Designing a Minibinder for a Glucose-Specific PTS Component

How can a small helical protein grip a surface where greasy side chains sit among acidic ones? Covering nonpolar groups is favorable, but taking water from a carboxylate is costly unless another polar partner replaces it. This is the problem posed by our target, the glucose-specific EIICBA component of the PTS system from Lachnospiraceae, possibly represented here by a single domain.

Target sequence: MGEEKAGISQKELKAFLTGKVIELKEVNDGVFSEGIMGEGMAIIPENNLLYAPADAIVSVLMQDSRHACGLTLENGMELLLHVGIDTVDMNGDGFRYLVSEGQKVAAGTPLLEFDRDKIKAAGHRDVTVCIVTEPAGAENLRFMTGIKGEAGITSVAVFE

Starting binder, 63 residues: MEKTEAEKIRERRRRVAARLLRAVARFVDENPDPSPEDREEEEEILKNMLADLLELIRQIRRQ

Computed backbone of the complex, before any changes:
Amino acid sequence: MGEEKAGISQKELKAFLTGKVIELKEVNDGVFSEGIMGEGMAIIPENNLLYAPADAIVSVLMQDSRHACGLTLENGMELLLHVGIDTVDMNGDGFRYLVSEGQKVAAGTPLLEFDRDKIKAAGHRDVTVCIVTEPAGAENLRFMTGIKGEAGITSVAVFE
Amino acid sequence: MEKTEAEKIRERRRRVAARLLRAVARFVDENPDPSPEDREEEEEILKNMLADLLELIRQIRRQ
């Protein structure tokens, strides 16, 4: 009677950076941390390479500032990965895409190289957010915060 | 009736832009009268949000 359906589609997002995984509220940036762009979490990076957290299509790149990536998963979930806070004002200095819009990527694919030293020299924090901008009907979305993430390996979100 | 991959990408771009526009509106609504000490910081936050939005809008219009 209480049998769960066979299509147990437990899905996950892998860590998009190596570093401390924190709650979105802890970013305390006045924008992302308030949840108005969506739920999510953040990582305080220890590395300089941003990875795809799931199999996806690269759907949004910022052509001039290059500090953010939008991804669309097969189930329709949309993510915004935003490197650093206020980093748009660096005008692309220290950021280089490794992918193109429309490209299909697998979880663990490198997306973007960024220079944390340049971010800090510009007066910005390098904490990087992953925002679920469109949940597409995902249920039981849960974020794994307060842990050390290893890029491409650690699960940082689960959903159905 | 099917959408091309290019049309799907444009729709996704528009959705991200719409959320960012809503974030700008909410920021303004929630920070109406900053103290003199906070004004410069809040203006910089707003400028950067608008720069993100403007760049994305330009990409949408170029198609």
């Amino acid at each position: 009677m209480g049998e769960e359906k066979a299509g147990i589609s437990q899905k996950e997002l892998k860590a998009f950076l190596t570093g401390k995984v924190i709650e979105l509220k802890e970013v305390n940036d006045g924008v992302f941390s308030e949840g108005i762009m969506g739920e999510g979490m953040a990582i305080i990076p220890e590395n300089n390479l941003l990875y795809a957290p799931a199999d996806a299509i690269v759907s949004v790149l910022m052509q001039d500032s290059r500090h953010a990536c939008g991804l669309t998963l097969e189930n329709g979930m949309e993510l915004l990965l935003h490197v650093g806070i206020d980093t748009v004002d660096m005008n692309g200095d220290g950021f280089r895409y490794l992918v193109s819009e429309g490209q299909k990527v697998a979880a663990g694919t490198p997306l973007l190289e960024f220079d944390r030293d340049k971010i800090k020299a510009a007066g910005h924090r390098d904490v990087t957010v992953c925002i679920v901008t469109e949940p597409a009907g995902a249920e039981n979305l849960r974020f794994m915060t307060g842990i050390k993430g290893e890029a491409g390996i650690t699960s940082v979100a689960v959903f159905e | 009736m099917e959408k091309t991959e290019a049309e799907k990408i444009r729709e996704r771009r528009r959705r991200v832009a719409a959320r960012l526009l809503r974030a700008v509106a909410r920021f303004v609504d929630e920070n109406p009268d900053p103290s003199p000490e906070d004004r410069e910081e809040e203006e910089e936050i707003l400028k950067n949000m608008l720069a993100d939005l403007l760049e994305l809008i330009r990409q949408i219009r170029r198609q």

All structures and binding outcomes below are computed predictions, not measurements.

The binder lays two helices against the target. The first runs past target S59, E78, I36 and M37, and the second past target V31, V88 and the stretch from L61 to S65. Residues belong to the binder unless marked as the target's. Each candidate is made from and compared with the current lead, initially the starting design.

Problem: What happens when R19→I and A23→I in the first helix accompany D52→F and Q59→D in the second?

Solution: The set is predicted to weaken binding. In the lead, R19 and Q59 hydrogen-bond to the target backbone, and D52 to target H67. Losing such bonds could be costly, but the candidate's placement is too uncertain to tell.

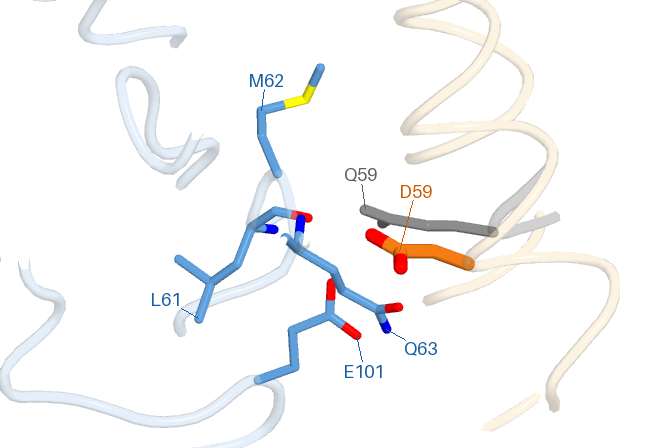
Q59→D near target L61, M62 and Q63, laid onto the earlier pose, with the old side chain gray, the new one orange and target residues blue. Dashes in these pictures mark polar contacts in a single prediction; some don't hold up in repeat predictions, and the text doesn't count them.

Problem: How does the nonpolar set R12→W, A23→I, R26→V and M49→L fare?

Solution: Affinity is expected to fall. R12 originally hydrogen-bonds to target T72, while the other three touch target I36, M37 or V31. Greasy replacements look reasonable beside those three target residues, but no reliable pose shows how they fit.

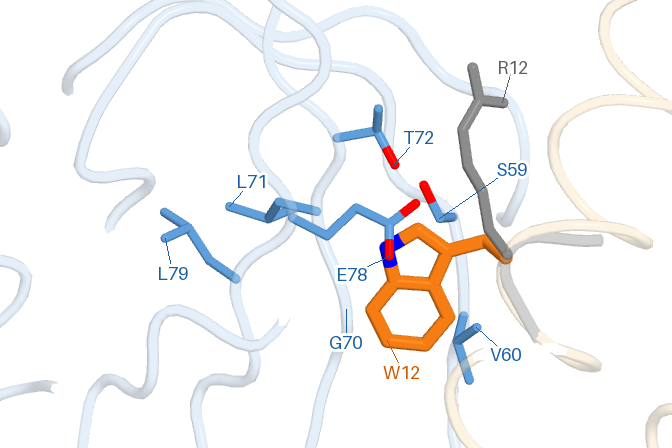
R12→W among target S59, V60, T72 and E78.

Problem: What follows from R12→G, R19→H, M49→E and E55→M?

Solution: These edits are predicted to weaken binding. The new arrangement is unresolved, though methionine cannot reproduce E55's hydrogen bonds to target Q63, D64 and S65. Glycine also tends to loosen a helix.

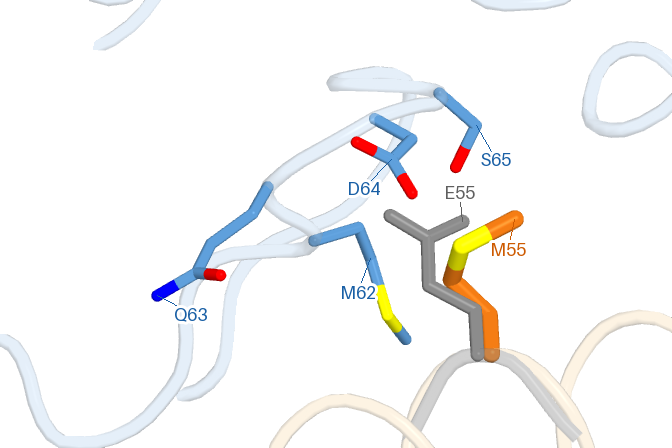
E55→M beside target M62, Q63, D64 and S65.

Problem: What if the first helix takes E5→W, R13→H, R19→N and A23→Y?

Solution: The expected result is reduced affinity. The edits remove the arginine that pairs with target E101 and put a large ring where alanine meets target I36 and M37. Without a trustworthy pose, neither change can be singled out.

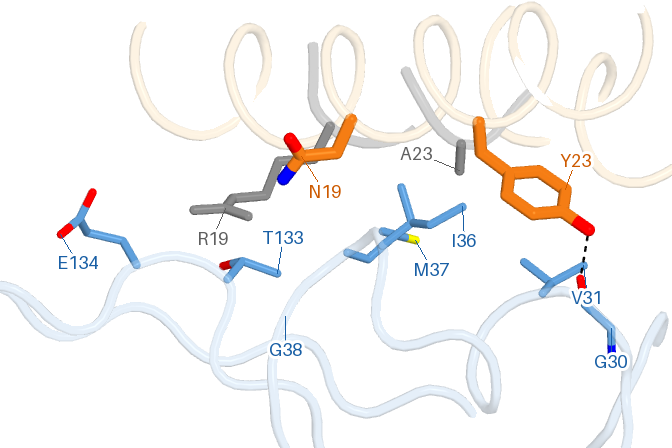
R19→N and A23→Y near target I36, M37 and T133.

Problem: In the second helix, N48 rests against target D86 and V88. What does N48→K do?

Solution: Predicted binding is essentially unchanged, so the lead stays. Lysine forms a salt bridge with target D86 but leaves V88. Elsewhere, R19 gains acidic partners while hydrogen bonds to target T72 and T133 disappear, and the gains and losses may cancel.

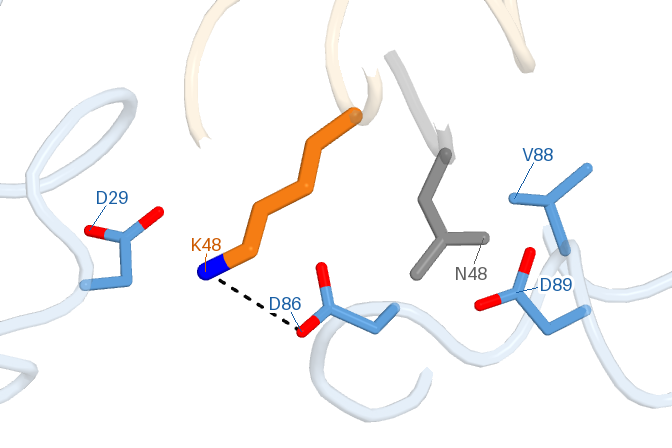
N48→K near target D86, V88 and D89.

Problem: How do E5→D, V16→T, R19→K and A51→K behave together?

Solution: Affinity is expected to stay about level, and the edits are not kept. E5 and V16 only graze the target, and lysine preserves the charge at position 19. A51 originally touches target V88, but how lysine fits there is unclear because the pose is doubtful.

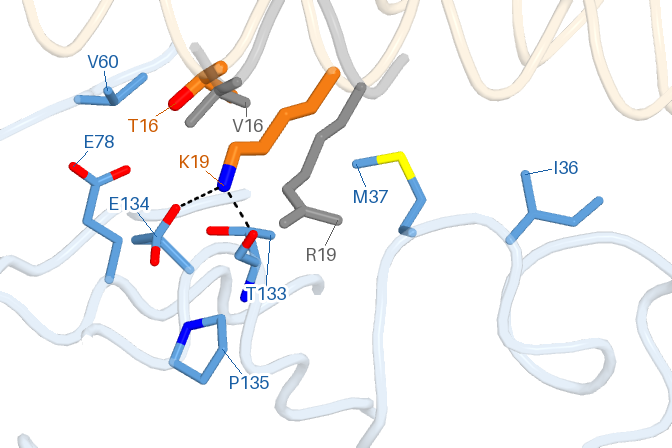
R19→K and V16→T near target M37, V60, E78 and T133.

Problem: What is the effect of R19→I alone?

Solution: Little change in binding is predicted, and the lead is retained. Isoleucine cannot make arginine's hydrogen bonds to the backbone of target M37 and T133. Those bonds may be dispensable, although the uncertain pose makes this tentative.

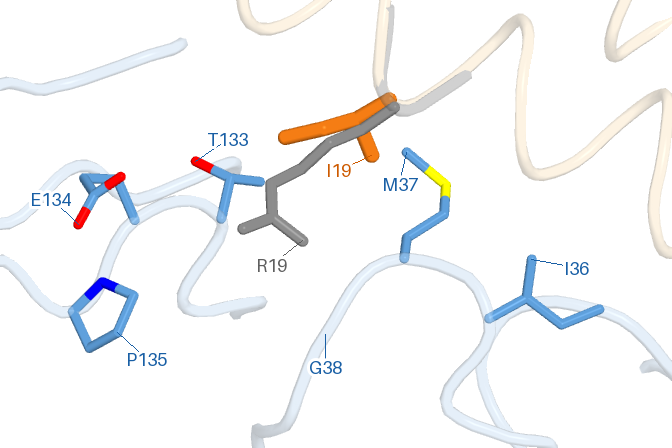
R19→I beside target M37, T133 and E134.

Problem: And what about A23→I alone?

Solution: This edit is expected to reduce affinity. Alanine touches target I36 and M37, and a branched replacement might fit poorly in the starting design's surroundings. No dependable pose is available to check that idea.

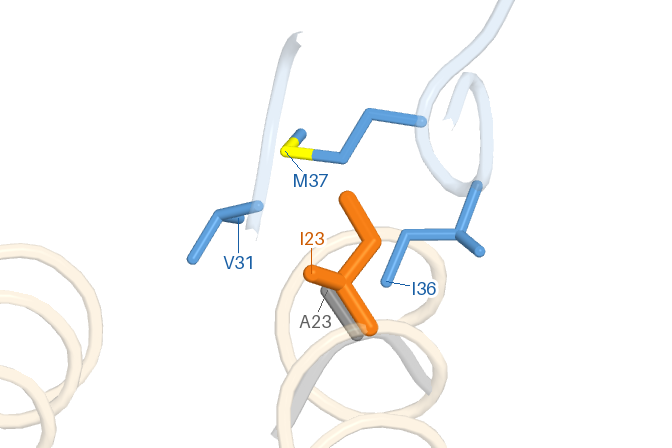
A23→I beside target V31, I36 and M37, laid onto the earlier pose.

Problem: What happens when L20→Q, A23→I, E41→R and M49→L come together?

Solution: The combination is predicted to strengthen binding greatly, and it becomes the current lead. E41 had no consistent partner, whereas R41 forms a salt bridge with target D86 and a hydrogen bond to the backbone of target D29. A positive side chain plausibly suits this acidic edge.

I23 lies against target I36 and M37, while Q20 and L49 only brush target M37 and V31, respectively. Elsewhere, R15 gains a salt bridge to target E134 and R12 loses target T72. No single edit can claim the credit, but A23→I was unfavorable alone, so its effect seems to depend on context.

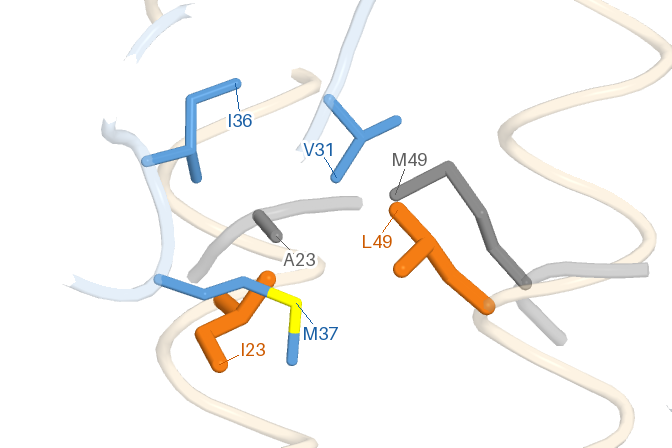
A23→I and M49→L beside target V31, I36 and M37.

Problem: V16 now sits against target V60. What does V16→A do?

Solution: It is expected to enhance affinity, and this candidate takes over as the current lead. Alanine keeps the same contact, so contacts alone do not explain the gain. Its smaller size or stronger preference for helices may help.

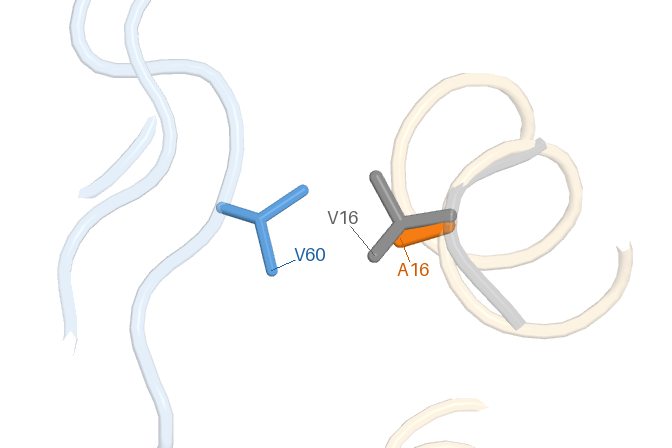
V16→A beside target V60.

Problem: How does the binder respond to R15→D, R19→Y, I45→L and E55→D?

Solution: Binding is predicted to weaken sharply, and the binder adopts a different pose. R15's salt bridges to target E78 and E134 vanish, with D15 instead hydrogen-bonding to target H67 and H82. Y19 moves from target T133 to V60, G70 and L80. L45 loses target G30 and V31, and D55 loses its hold on target M62 through S65. The new contacts apparently cannot replace the old ones.

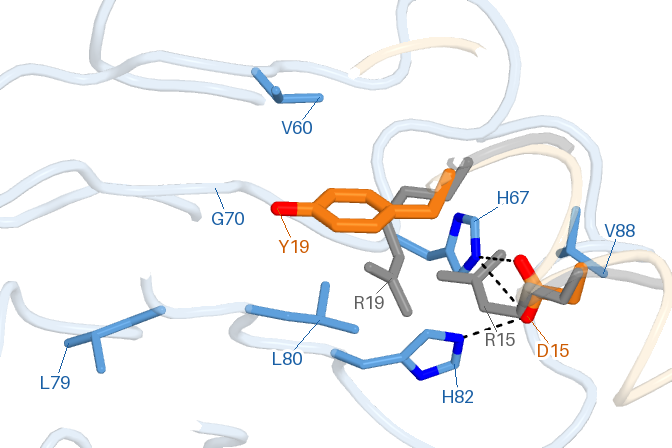
R19→Y and R15→D near target V60, H67, L80 and H82, with the old binder laid onto the new pose.

Problem: What does N48→K do in the current lead?

Solution: Here a large drop in affinity is expected. Lysine gains a salt bridge to target D86 but gives up asparagine's hydrogen bond to it and the contact with target V88. A16, R26 and I45 also lose packing contacts. The same edit was neutral earlier, perhaps because N48 then lacked that hydrogen bond and R41 was not yet engaging the same aspartate.

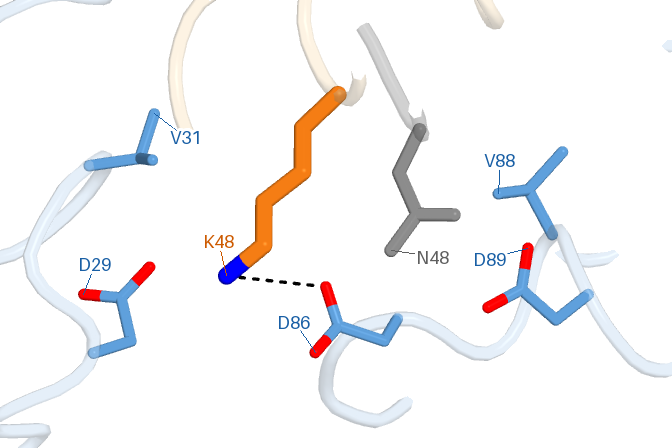
N48→K near target D29, D86 and V88.

Problem: What comes of Q59→D by itself?

Solution: It is predicted to weaken binding. Glutamine hydrogen-bonds to the backbone of target L61 and Q63 and leans on target M62. The shorter aspartate keeps only target Q63 and brings negative charge near target D64, so both reach and repulsion probably matter.

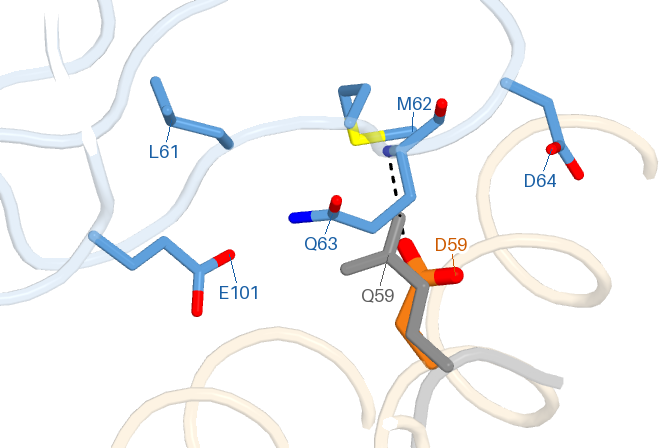
Q59→D near target L61, M62, Q63 and D64.

Problem: What is the result of R13→E, Q20→A, R41→N and Q59→M?

Solution: Expected affinity falls steeply. The edits remove the positive partners of target E101 and D86, along with the amide that bonds to the backbone of target L61 and Q63. Any of these could contribute, but the candidate cannot be placed reliably.

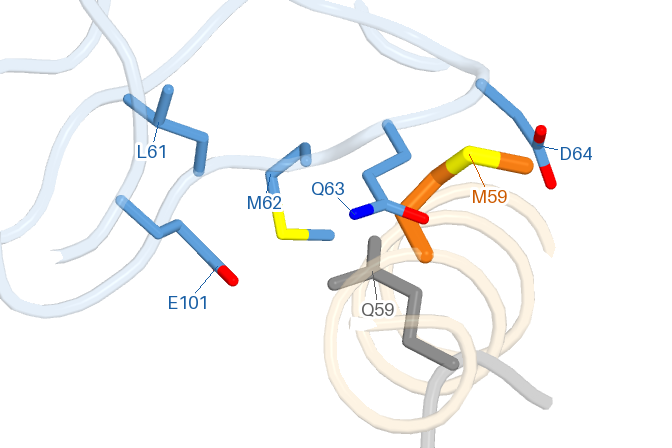
Q59→M near target L61, M62 and Q63, laid onto the earlier pose.

Problem: Q20 makes only glancing contact with target M37. What does Q20→E do?

Solution: This edit is predicted to weaken binding greatly. Glutamate makes the same faint contact, which leaves the result unexplained. One possibility is that added negative charge is poorly tolerated facing an acidic target.

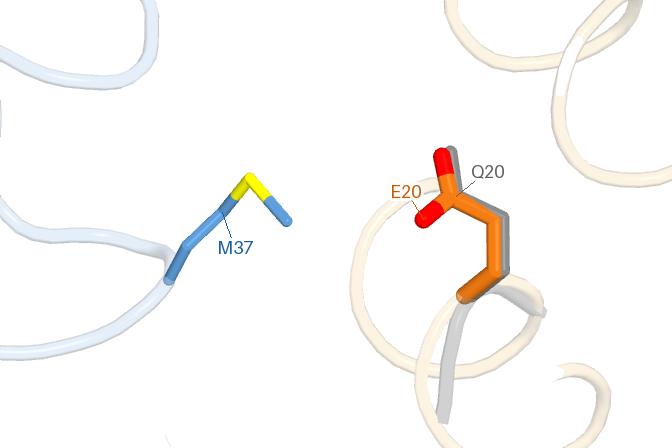
Q20→E beside target M37.

Problem: D52 lies against target M62 and V88. How does D52→F fare?

Solution: Reduced affinity is expected. The ring keeps target M62 and reaches target H67 and A68, but loses target V88. Although the neighbors are partly greasy, phenylalanine may be too bulky for this space.

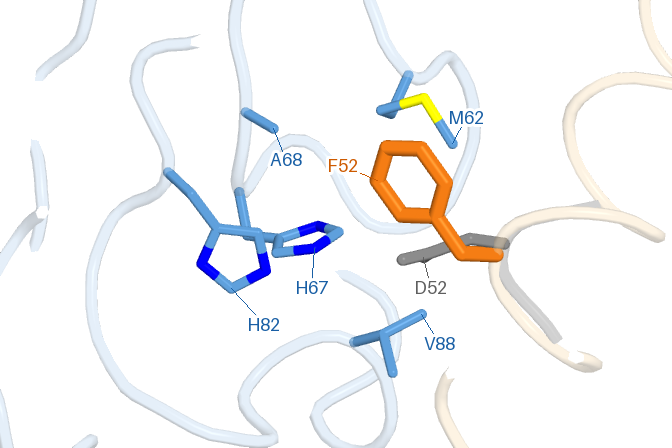
D52→F among target M62, H67, A68 and V88.

Problem: What follows from R12→N, A16→K, R19→A and A51→V?

Solution: Much weaker binding is predicted. Two arginines that touch target S59 and T133 are shortened, while two alanines against target V60 and V88 are enlarged. Lost coverage and crowding are both plausible, but the pose is too unsure to separate them.

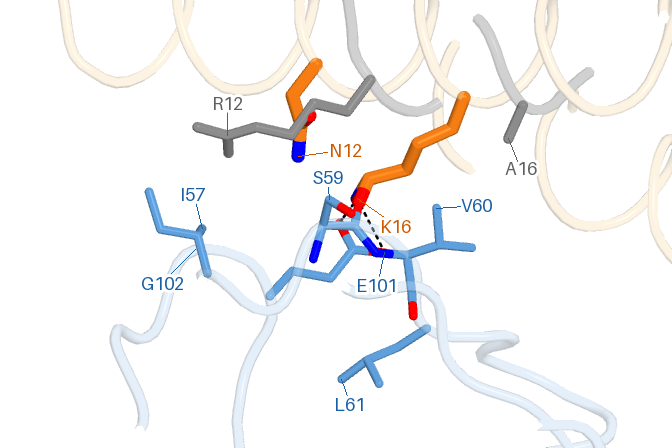
R12→N and A16→K near target S59, V60 and E101.

Problem: What do E5→K, R12→I, E30→H and E55→D do together?

Solution: They are expected to reduce affinity substantially. K5 stays clear of the target, H30 is marginal, and I12 adds contact with target T72 to that with target S59. D55 still bonds to the backbone of target Q63 and D64 but loses target S65, and A16, D52 and Q59 also lose contacts. Aspartate may be too short, though this edit is not isolated.

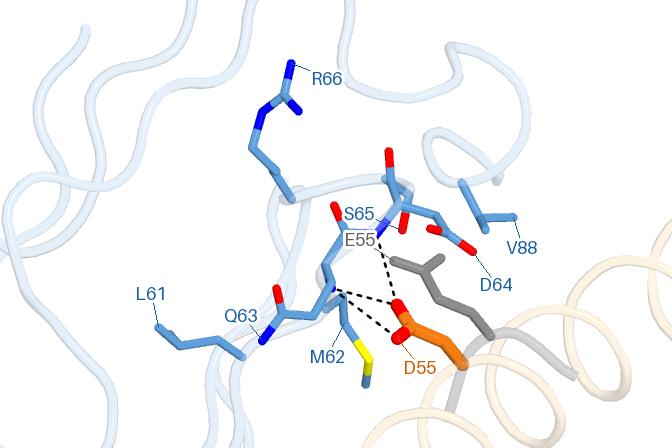
E55→D beside target M62, Q63, D64 and S65.

Problem: R26 meets target I36. What is the effect of R26→L?

Solution: Predicted binding holds about steady, and the edit is not adopted. Leucine preserves the nonpolar contact but loses the hydrogen bond to that residue's backbone. Covering the isoleucine may be this position's main job.

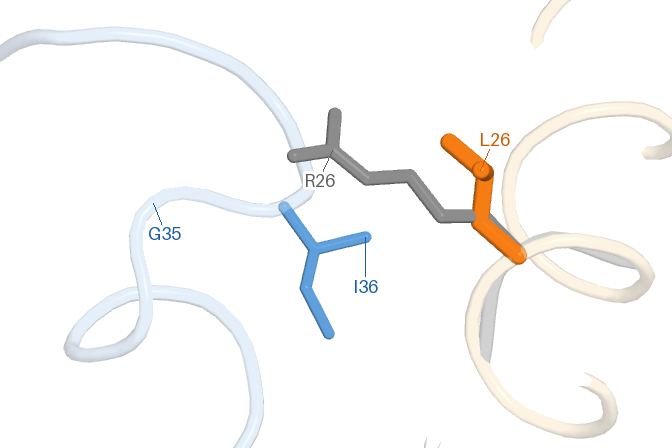
R26→L beside target G35 and I36.

The best design overall is the tenth candidate, carrying V16→A, L20→Q, A23→I, E41→R and M49→L. It is predicted to bind far more strongly than the start, with a confidently modelled interface.

Final sequence: MEKTEAEKIRERRRRAAARQLRIVARFVDENPDPSPEDREREEEILKNLLADLLELIRQIRRQ

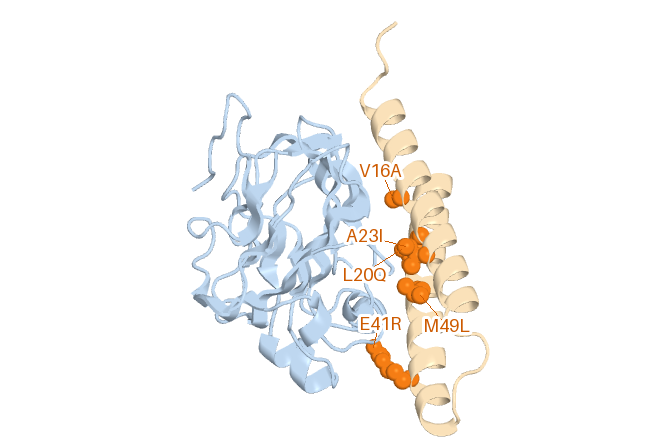
The final complex, with the target pale blue, the binder pale orange and side chains that differ from the start shown as orange spheres.

What does this target want? The predictions favor arginines facing its acids: R13 at target E101, R15 at target E78 and E134, R41 at target D86, and R62 at target D64. They favor a small A16 against target V60 and a neutral residue at position 20. Nonpolar contacts come from I23 and F27 at target I36, I45 at target V31, A51 at target V88 and L56 at target M62. The evidence for I23 and R41 comes from a combination, and several of these positions were never varied alone.

On the second helix, the predictions favor polar side chains of the appropriate length: N48 at target D86, and E55 and Q59 reaching the backbone between target L61 and S65. They disfavor acids at positions 20 and 59, phenylalanine at 52, and lysine at 48 once R41 is present. Position 26 accepts either arginine or leucine over target I36.